Scientist: The target is an LprI family lysozyme inhibitor protein from Thiofilum, possibly just one domain of it. Its helical surface mixes leucines with amides and charged groups, so how does a nanobody cover the greasy parts without burying polar atoms unpaired?

The target sequence is MRILWGGLLWLTLSSYAGAANLNCTEIEKFSDDDSAIDLCLKQANDTLNRNYEQLQKRYKTSREKSTALLNMQIAWLALREAQCDLAGYNAQTKNSLMRTAQRCVVKMTLKRAHELREMP

The starting nanobody is QVQLQESGGGLVQAGGSLRLSCAASGTFLFLSKMGWYRQAPGKERELVAGISLLVTIDYADSVKSRFTISRDNAKNTVYLQMNSLKPEDTAVYYCAARGVPGPKYDYWGQGTQVTVSS

In silico complex, binder last:
Amino acid sequence: MRILWGGLLWLTLSSYAGAANLNCTEIEKFSDDDSAIDLCLKQANDTLNRNYEQLQKRYKTSREKSTALLNMQIAWLALREAQCDLAGYNAQTKNSLMRTAQRCVVKMTLKRAHELREMP
Amino acid sequence: QVQLQESGGGLVQAGGSLRLSCAASGTFLFLSKMGWYRQAPGKERELVAGISLLVTIDYADSVKSRFTISRDNAKNTVYLQMNSLKPEDTAVYYCAARGVPGPKYDYWGQGTQVTVSS
């Protein structure tokens, strides 16, 4: 009896339901859901950081590559901030400015995380 | 798991200066904004200064012209130069940071005491 429910542990599971159905690459479909936006910001940021850390480890023995990697990432983060600030200012209403900027961040960050994963 | 470590607090006479530092460490996380909050006994925590990657700076009105915030992006470190200190500046100063745009700061330091004696 308990083992069945334990094997069904996917009640917490419940937890599963939200995560399994949330595709952050399609953040525009959840445009007014602050909880979904917050989750996607975290997931995108975590994926970016994880892939960046893999590059750090790969280039650890080269000072030149490590410096270039750091400079590249700082420049990209500055671009993300500027580009998504602009997206927010182009939002239709003042109330949607932050959500529009955040969705921009989600989309740019997921795309960038994939690019970092593909780097030699 | 970003960790924020403040340093540079202490006791100083009115009119003196202190320089606070806050270094971010741990799993590397690019921080879009870093800043300083302070809390005096019996008061709510208030923003002192904040700075973005694009060097967009906010100051509380009470500290403008006396305090200067700066950051070193390569070190993930933010500094607060506090000049012309007043007894009213006495508080615990907290470093705060966020990794992505949003209204909330995600990471907080443990705080450093600044005490300004008259």

Colleague: All structures and binding effects here are computed with a model, and none is measured. Numbering is sequential along each chain, with no antibody scheme. Initially, CDR1 lies against the target's Tyr52, Gln73 and Leu77, CDR2 against its Leu77, Ala78, Glu81 and Ala82, and CDR3 against its Leu41, Arg80 and Val105. Each round mutates the incumbent, the best design so far.

Scientist: We begin with L29N/F30I/L53I. Binder Leu29 grazes target Asn49, Phe30 rests on target Tyr52, Gln73 and Leu77, and Leu53 also meets Leu77. What happens?

Colleague: Predicted binding is about the same, so the starting design stays. Asn29 hydrogen-bonds to target Asn49 and Gln73, Ile30 trades Tyr52 for Leu70 and Ile74, and Ile53 adds Glu81. Gains and losses may cancel.

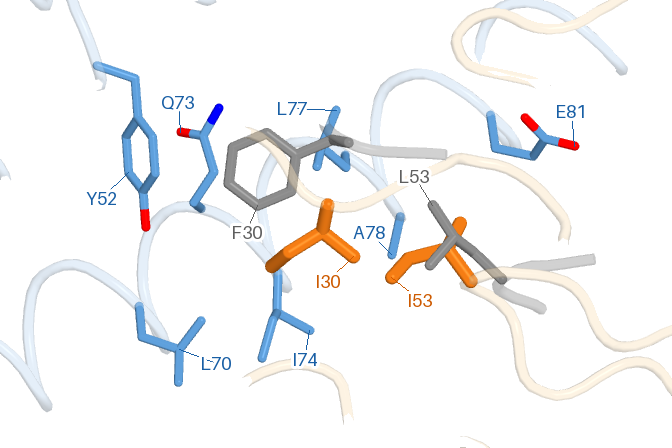
F30I and L53I near target Tyr52, Leu77 and Glu81, with old side chains gray, new ones orange and target residues blue. Here and below, any dashes link polar atoms that lie close in one sampled model; the discussion ignores those that don't recur across predictions.

Scientist: What about L29F/I57T? Binder Leu29 only brushes target Asn49, and Ile57 has no steady partner.

Colleague: The predicted effect is roughly neutral, and neither is kept. The variant cannot be placed with confidence, so its contacts offer no explanation.

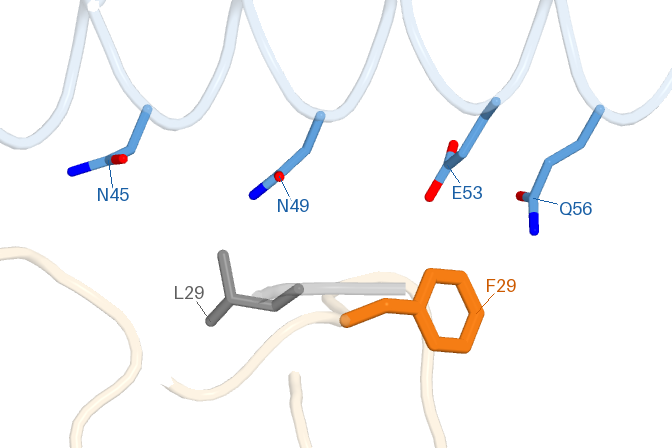
L29F with target Asn45, Asn49, Glu53 and Gln56.

Scientist: And L53I alone, where the binder's leucine sits against target Leu77?

Colleague: It is predicted to strengthen binding and becomes the incumbent. Ile53 keeps Leu77 and adds target Glu81, which now hydrogen-bonds to the backbone of binder residues 53 and 54. Isoleucine branches close to the backbone and may hold the loop in a shape that suits this carboxylate.

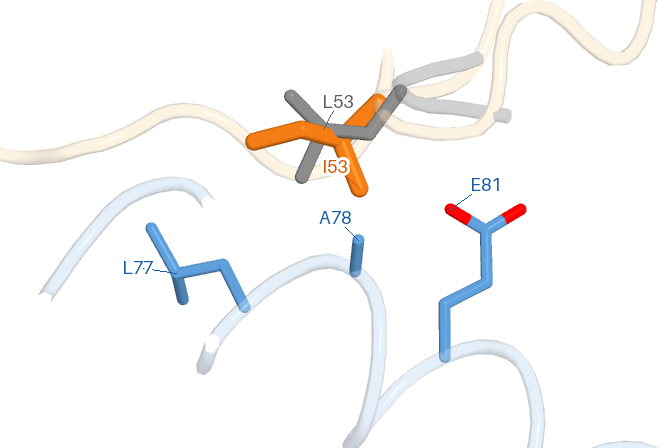
L53I with target Leu77, Ala78 and Glu81.

Scientist: In CDR3, binder Pro103 hardly reaches target Gln102. How does P103V fare?

Colleague: It is computed to be unfavorable and is dropped. Val103 does lie against Gln102, but binder Ser52, Ile53 and Leu54 all lose their hydrogen bonds to target Glu81. Removing the proline's rigidity may change how the whole nanobody sits.

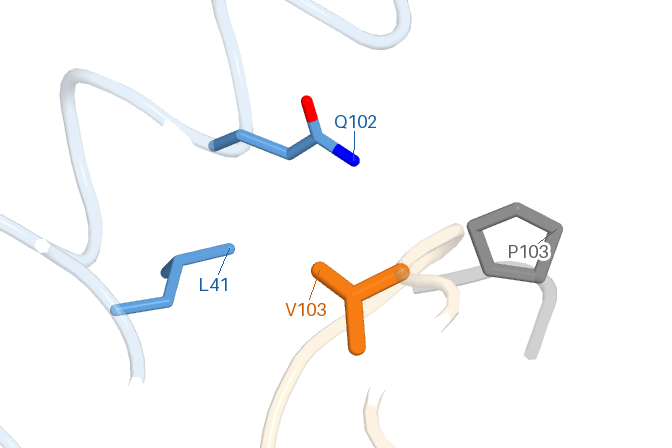
P103V with target Leu41 and Gln102, the old binder overlaid on the new pose.

Scientist: F28V replaces the binder ring that rests on target Tyr52. What follows?

Colleague: Predicted binding hardly changes, and Phe28 stays. Val28 finds no steady contact, but binder Leu29 takes over Tyr52 and Phe30 meets target Asn49. The loop seems able to compensate.

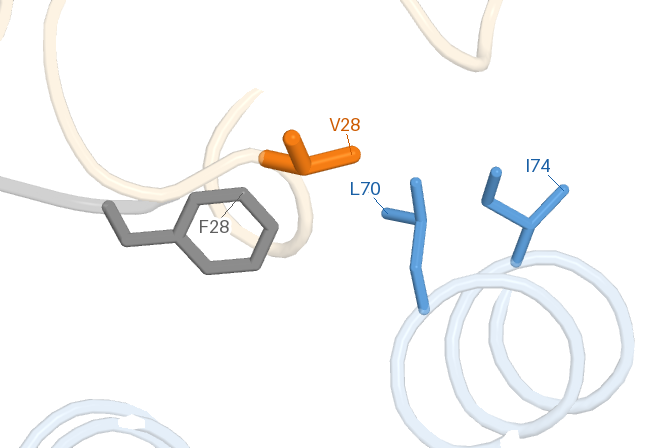
F28V with target Leu70 and Ile74, the old binder overlaid on the new pose.

Scientist: Take S52Y/D106A. Binder Ser52 hydrogen-bonds to target Glu81, while Asp106 has no regular contact.

Colleague: The pair is about level by the score and is not adopted. The pose shifts, Tyr52 of the binder scarcely meets Glu81, and Ala106 finds no partner. Both CDR2 backbone bonds to Glu81 disappear, but binder Ser32 bonds to it instead, perhaps making up the loss.

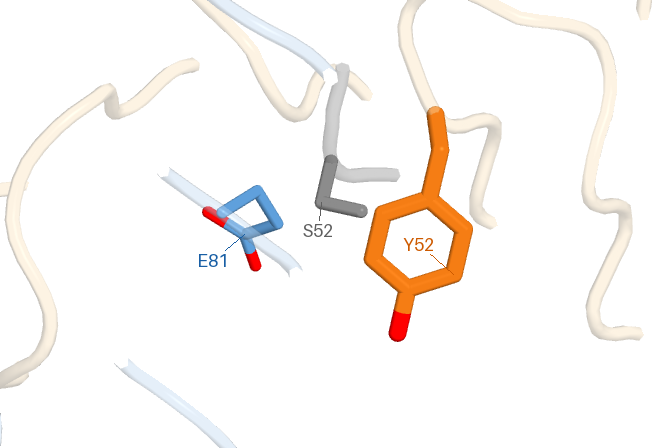
S52Y beside target Glu81.

Scientist: What of F28I/L29N/P101A? Those binder residues currently touch target Tyr52, Asn49 and Val105, respectively.

Colleague: Predicted binding is far weaker, and the incumbent stands. No reliable pose emerges. Losing the proline could loosen CDR3, but the three mutations cannot be separated here.

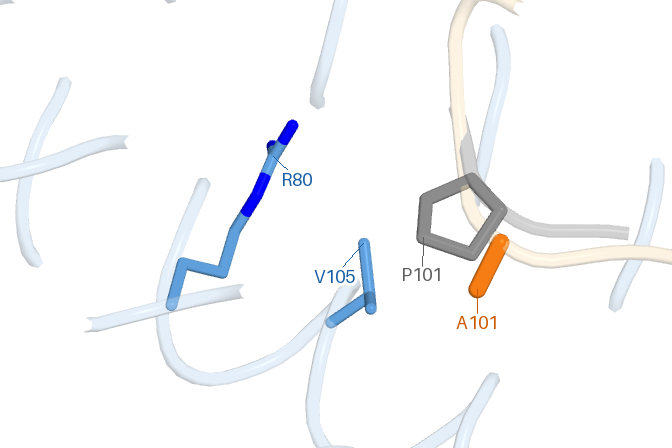
P101A with target Arg80 and Val105.

Scientist: F30Y adds a hydroxyl to the binder ring lying among target Tyr52, Leu70, Gln73 and Leu77. Does it matter?

Colleague: The computed effect is negligible, so Phe30 remains. Tyr30 only skims Leu77, and binder Ile53 loses its backbone bond to target Glu81. The contacts don't explain why this costs so little.

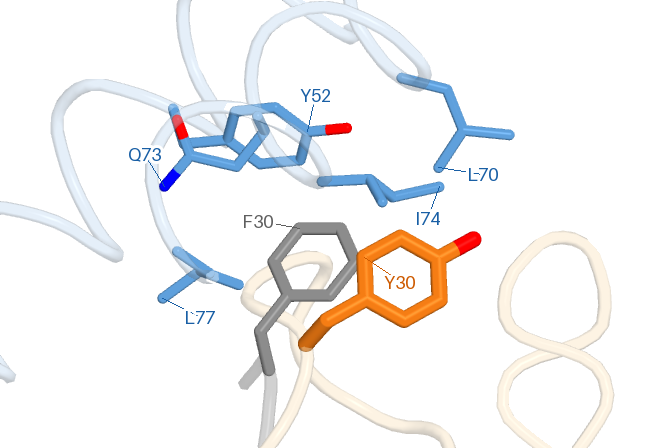
F30Y with target Tyr52, Leu70, Gln73 and Leu77.

Scientist: Consider L29D/L54I/P101A. Binder Leu29 meets target Asn49, and Pro101 meets target Val105. Leu54 covers target Ala78, Glu81 and Ala82, with a backbone bond to Glu81.

Colleague: The predicted effect is strongly negative, and the set is discarded. There is no dependable pose, and with all three loops altered, the cause is unclear.

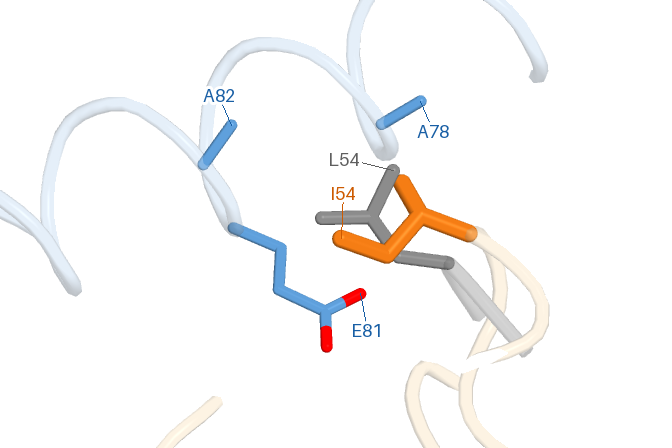
L54I with target Ala78, Glu81 and Ala82.

Scientist: And L29D/F30N/P101I? Binder Leu29 and Pro101 have those same partners, and Phe30 lies on the patch around target Tyr52 and Leu77.

Colleague: This is far inferior by the score and is set aside, again without a trustworthy pose. All the large losses so far replace Pro101, which suggests its ring matters, although each also puts a polar residue at binder position 29.

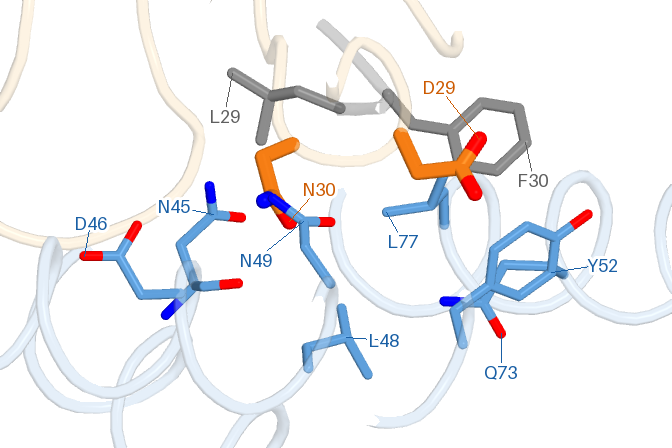
F30N and L29D near target Asn49, Tyr52 and Leu77, the variant overlaid on the earlier design's pose.

Scientist: How about S52T/T56R/V100S? Binder Ser52 bonds to target Glu81, Thr56 barely reaches it, and Val100 touches target Leu41 and Asn45.

Colleague: Predicted binding is stronger, making this the incumbent. Thr52 keeps the hydrogen bond and adds packing against Glu81, Arg56 forms a salt bridge with target Asp85, and Ser100 retains Leu41. A long cationic side chain plausibly suits this acidic stretch, though the credit belongs to the set.

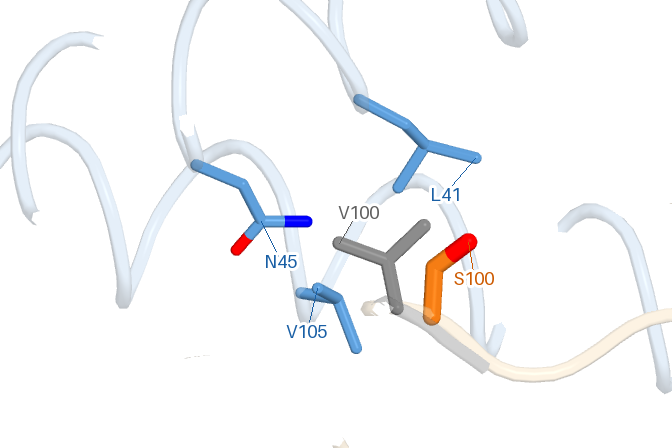
V100S with target Leu41, Asn45 and Val105.

Scientist: Now I53L/G99K. Binder Ile53 contacts target Leu77 and Glu81, with a backbone bond to the latter, and Gly99 bonds through its backbone to target Asn45 and Arg80.

Colleague: The pair is predicted to weaken binding and is rejected. Lys99 gains a salt bridge to target Asp46 but loses the Asn45 bond, while Leu53 keeps its backbone bond but stops packing against Glu81. Undoing the earlier isoleucine gain probably contributes.

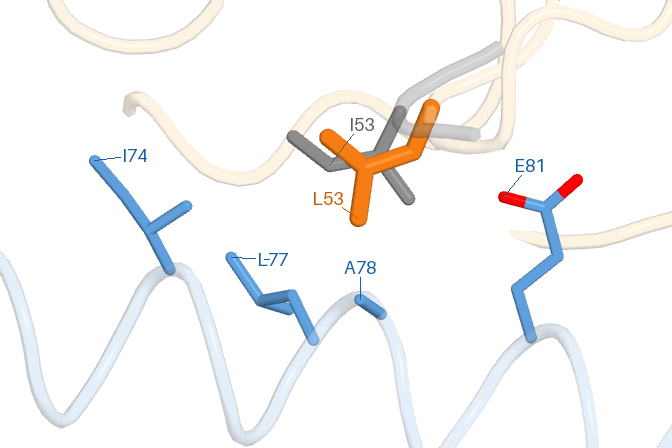
I53L with target Leu77, Ala78 and Glu81.

Scientist: What does F30I/T52R/L54I do? Binder Phe30 now just grazes target Leu77, Thr52 bonds to target Glu81, and Leu54 spans target Ala78, Glu81 and Ala82.

Colleague: It is computed to be unfavorable, so nothing carries forward. Ile30 meets Leu77, and Arg52 pairs with target Glu81 and Asp85, but binder Arg56 loses its own bridge. Ile54 gives up Ala82 and the backbone bond to Glu81. The arginines may be competing, and leucine may fit the alanines better.

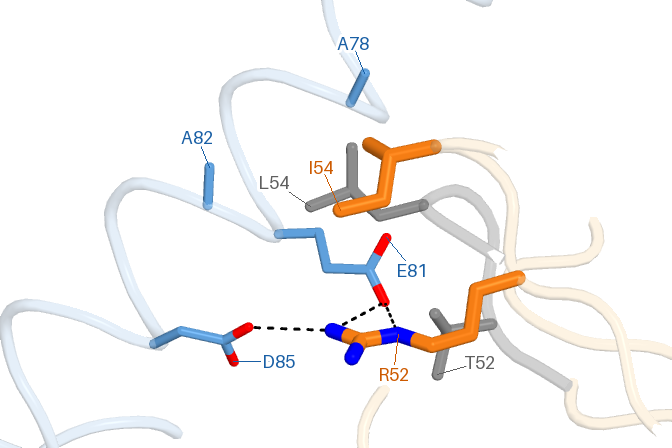
L54I and T52R with target Ala78, Glu81, Ala82 and Asp85.

Scientist: And F30L/R56T/S100N? Binder Phe30 skims target Leu77, Arg56 pairs with target Asp85, and Ser100 touches target Leu41.

Colleague: Predicted binding is weaker, and the incumbent holds. Leu30 settles against target Gln73 and Leu77, and Asn100 adds a hydrogen bond to target Asn45, but Thr56 has no steady partner. The missing salt bridge is a likely cost.

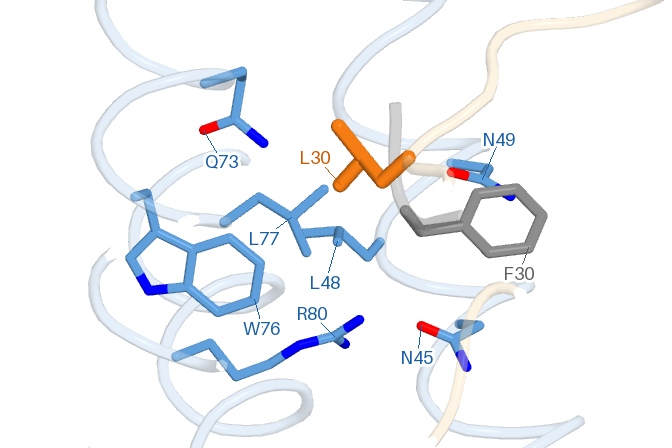
F30L with target Gln73, Leu77 and Arg80.

Scientist: In R98G/S100A, binder Arg98 has no lasting target contact, and Ser100 rests on target Leu41. What is the result?

Colleague: The predicted effect is positive, and both mutations join the incumbent. Ala100 keeps Leu41 and Gly98 has no steady contact, yet binder Lys104 gains a salt bridge to target Asp38. The benefit may be indirect, with glycine letting CDR3 settle differently.

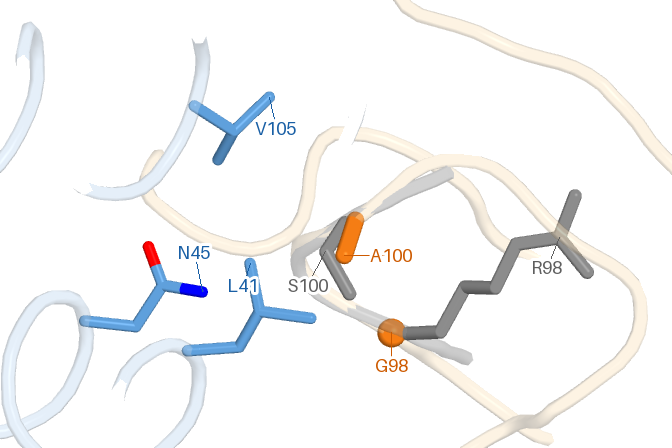
S100A and R98G with target Leu41, Asn45 and Val105.

Scientist: Binder Phe30 now lies against target Asn49. What about F30T?

Colleague: Predicted binding is essentially unchanged, and Phe30 is retained. Thr30 touches target Leu48, hydrogen-bonds to Asn49 and makes a backbone bond to Arg80. These polar contacts may simply offset the lost ring.

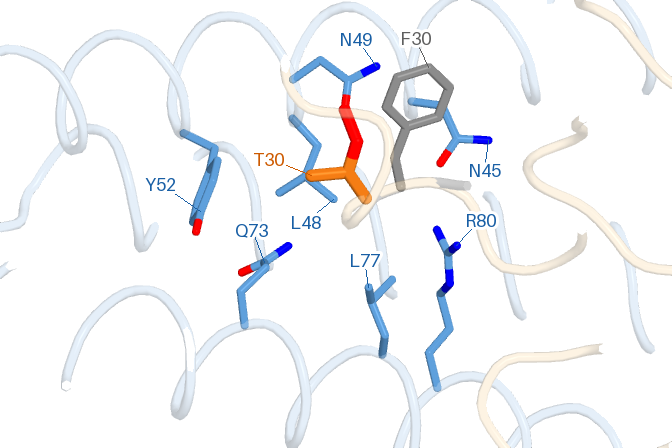
F30T with target Leu48, Asn49 and Arg80.

Scientist: Then F28I/L29N/A100S? Binder Phe28 rests on target Tyr52, Leu29 on target Gln73, and Ala100 on target Leu41.

Colleague: It is superior by the score and takes over as incumbent. The pose shifts, putting Ile28 against target Leu70, Gln73 and Leu77, while binder Thr27 covers Tyr52. Asn29 hydrogen-bonds to target Asn49 and Gln73, and Ser100 to target Asn45. Hydrocarbon now meets leucines and amide meets amides, which probably helps. The same CDR1 pair fared badly alongside P101A, casting more suspicion on that mutation, although the background also differs.

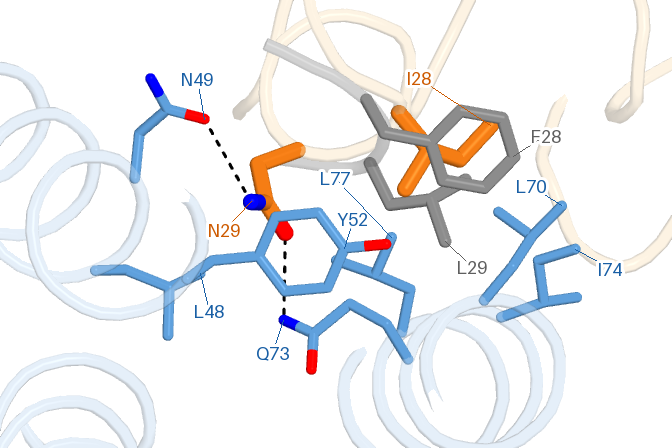
L29N and F28I with target Asn49, Leu70, Gln73 and Leu77.

Scientist: What about I28T/N29W/T52H? Binder Ile28 covers target Leu70, Gln73 and Leu77, Asn29 bonds to target Asn49 and Gln73, and Thr52 to target Glu81.

Colleague: It is predicted to weaken binding greatly and is not kept. His52 preserves the Glu81 contacts, but the pose moves. Thr28 leaves the leucines for a backbone bond to Asn49, and Trp29 lies against target Asn49, Tyr52 and Gln56. Despite new hydrogen bonds, binder Thr27 and Phe30 lose contacts, so the bulky indole may be displacing CDR1.

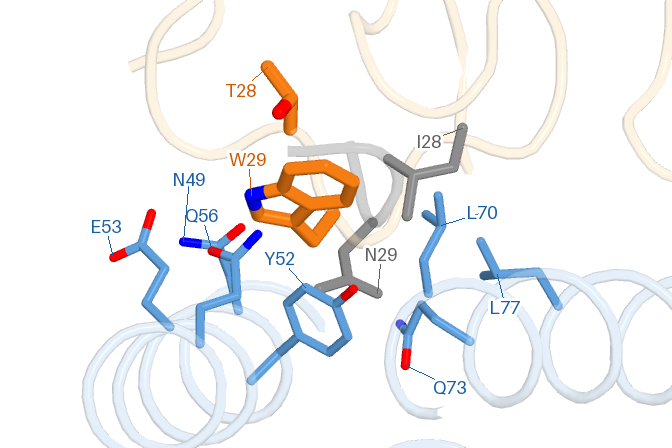
N29W and I28T with target Asn49, Tyr52, Gln56 and Leu77.

Scientist: How does I28G/I53P/G99I compare? Binder Ile28 has those same partners, Ile53 touches target Leu77 and Ala78, and Gly99 makes backbone bonds to target Asn45 and Arg80.

Colleague: The set is computed to be unfavorable and is left out. In a shifted pose, Gly28 only brushes target Asn49, and Pro53 loses Ala78. Ile99 lies against target Leu41, Lys42 and Asn45 but forfeits both backbone bonds. Any of these losses could contribute.

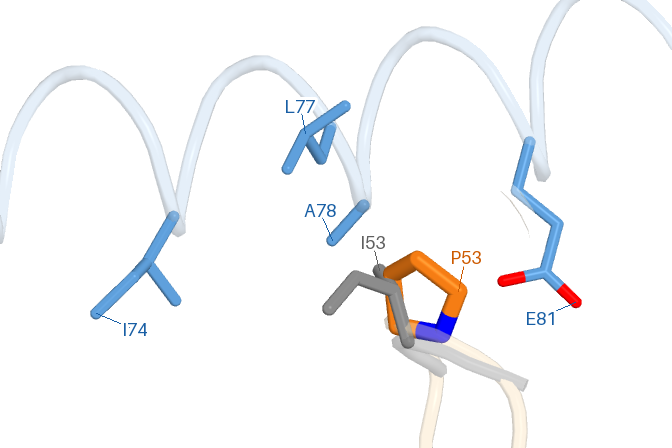
I53P with target Leu77, Ala78 and Glu81.

Scientist: Which design comes out best overall?

Colleague: The one carrying F28I/L29N/S52T/L53I/T56R/R98G/V100S. Its predicted binding is far stronger than the starting design's, and its interface is modelled with confidence.

Its sequence is QVQLQESGGGLVQAGGSLRLSCAASGTINFLSKMGWYRQAPGKERELVAGITILVRIDYADSVKSRFTISRDNAKNTVYLQMNSLKPEDTAVYYCAAGGSPGPKYDYWGQGTQVTVSS

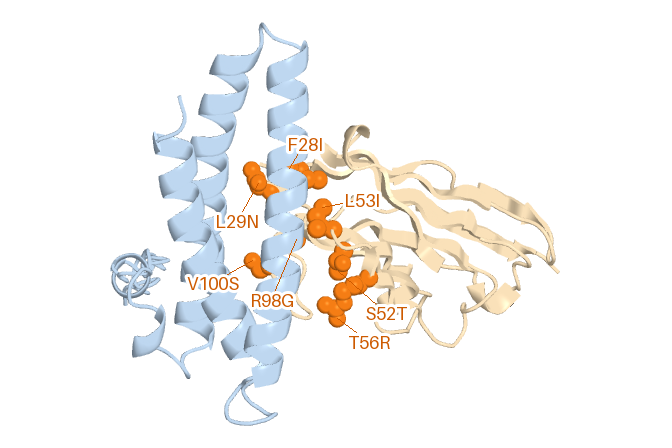
The final complex, with the target pale blue, the binder pale orange and side chains that differ from the start as orange spheres.

Scientist: So what does this target want from a binder?

Colleague: In CDR1, the predictions favor an aliphatic Ile28 against target Leu70 and Leu77, beside Asn29, whose amide pairs with target Asn49 and Gln73. Binder Thr27 covers target Tyr52, and position 30 is comparatively forgiving.

In CDR2, they favor Thr52 hydrogen-bonding to target Glu81, Ile53 on target Leu77 and Ala78, and Leu54 over target Ala78 and Ala82 with its backbone bonded to Glu81. Binder Arg56 supplies the positive charge for target Asp85.

In CDR3, they favor small residues, with Gly98 beside Gly99, whose backbone bonds to target Asn45 and Arg80. Binder Ser100 meets target Leu41 and Asn45, and Pro101 lies against target Gln102 and Val105.

The predictions argue against replacing binder Pro101 or Pro103, enlarging Gly99, stripping the hydrocarbon from position 28 in the final pose, or crowding a second arginine into position 52. Only L53I is isolated as a gain and only P103V as a loss, so the other preferences are inferred from combinations. An extra contact or salt bridge is worth having mainly when the existing ones survive it.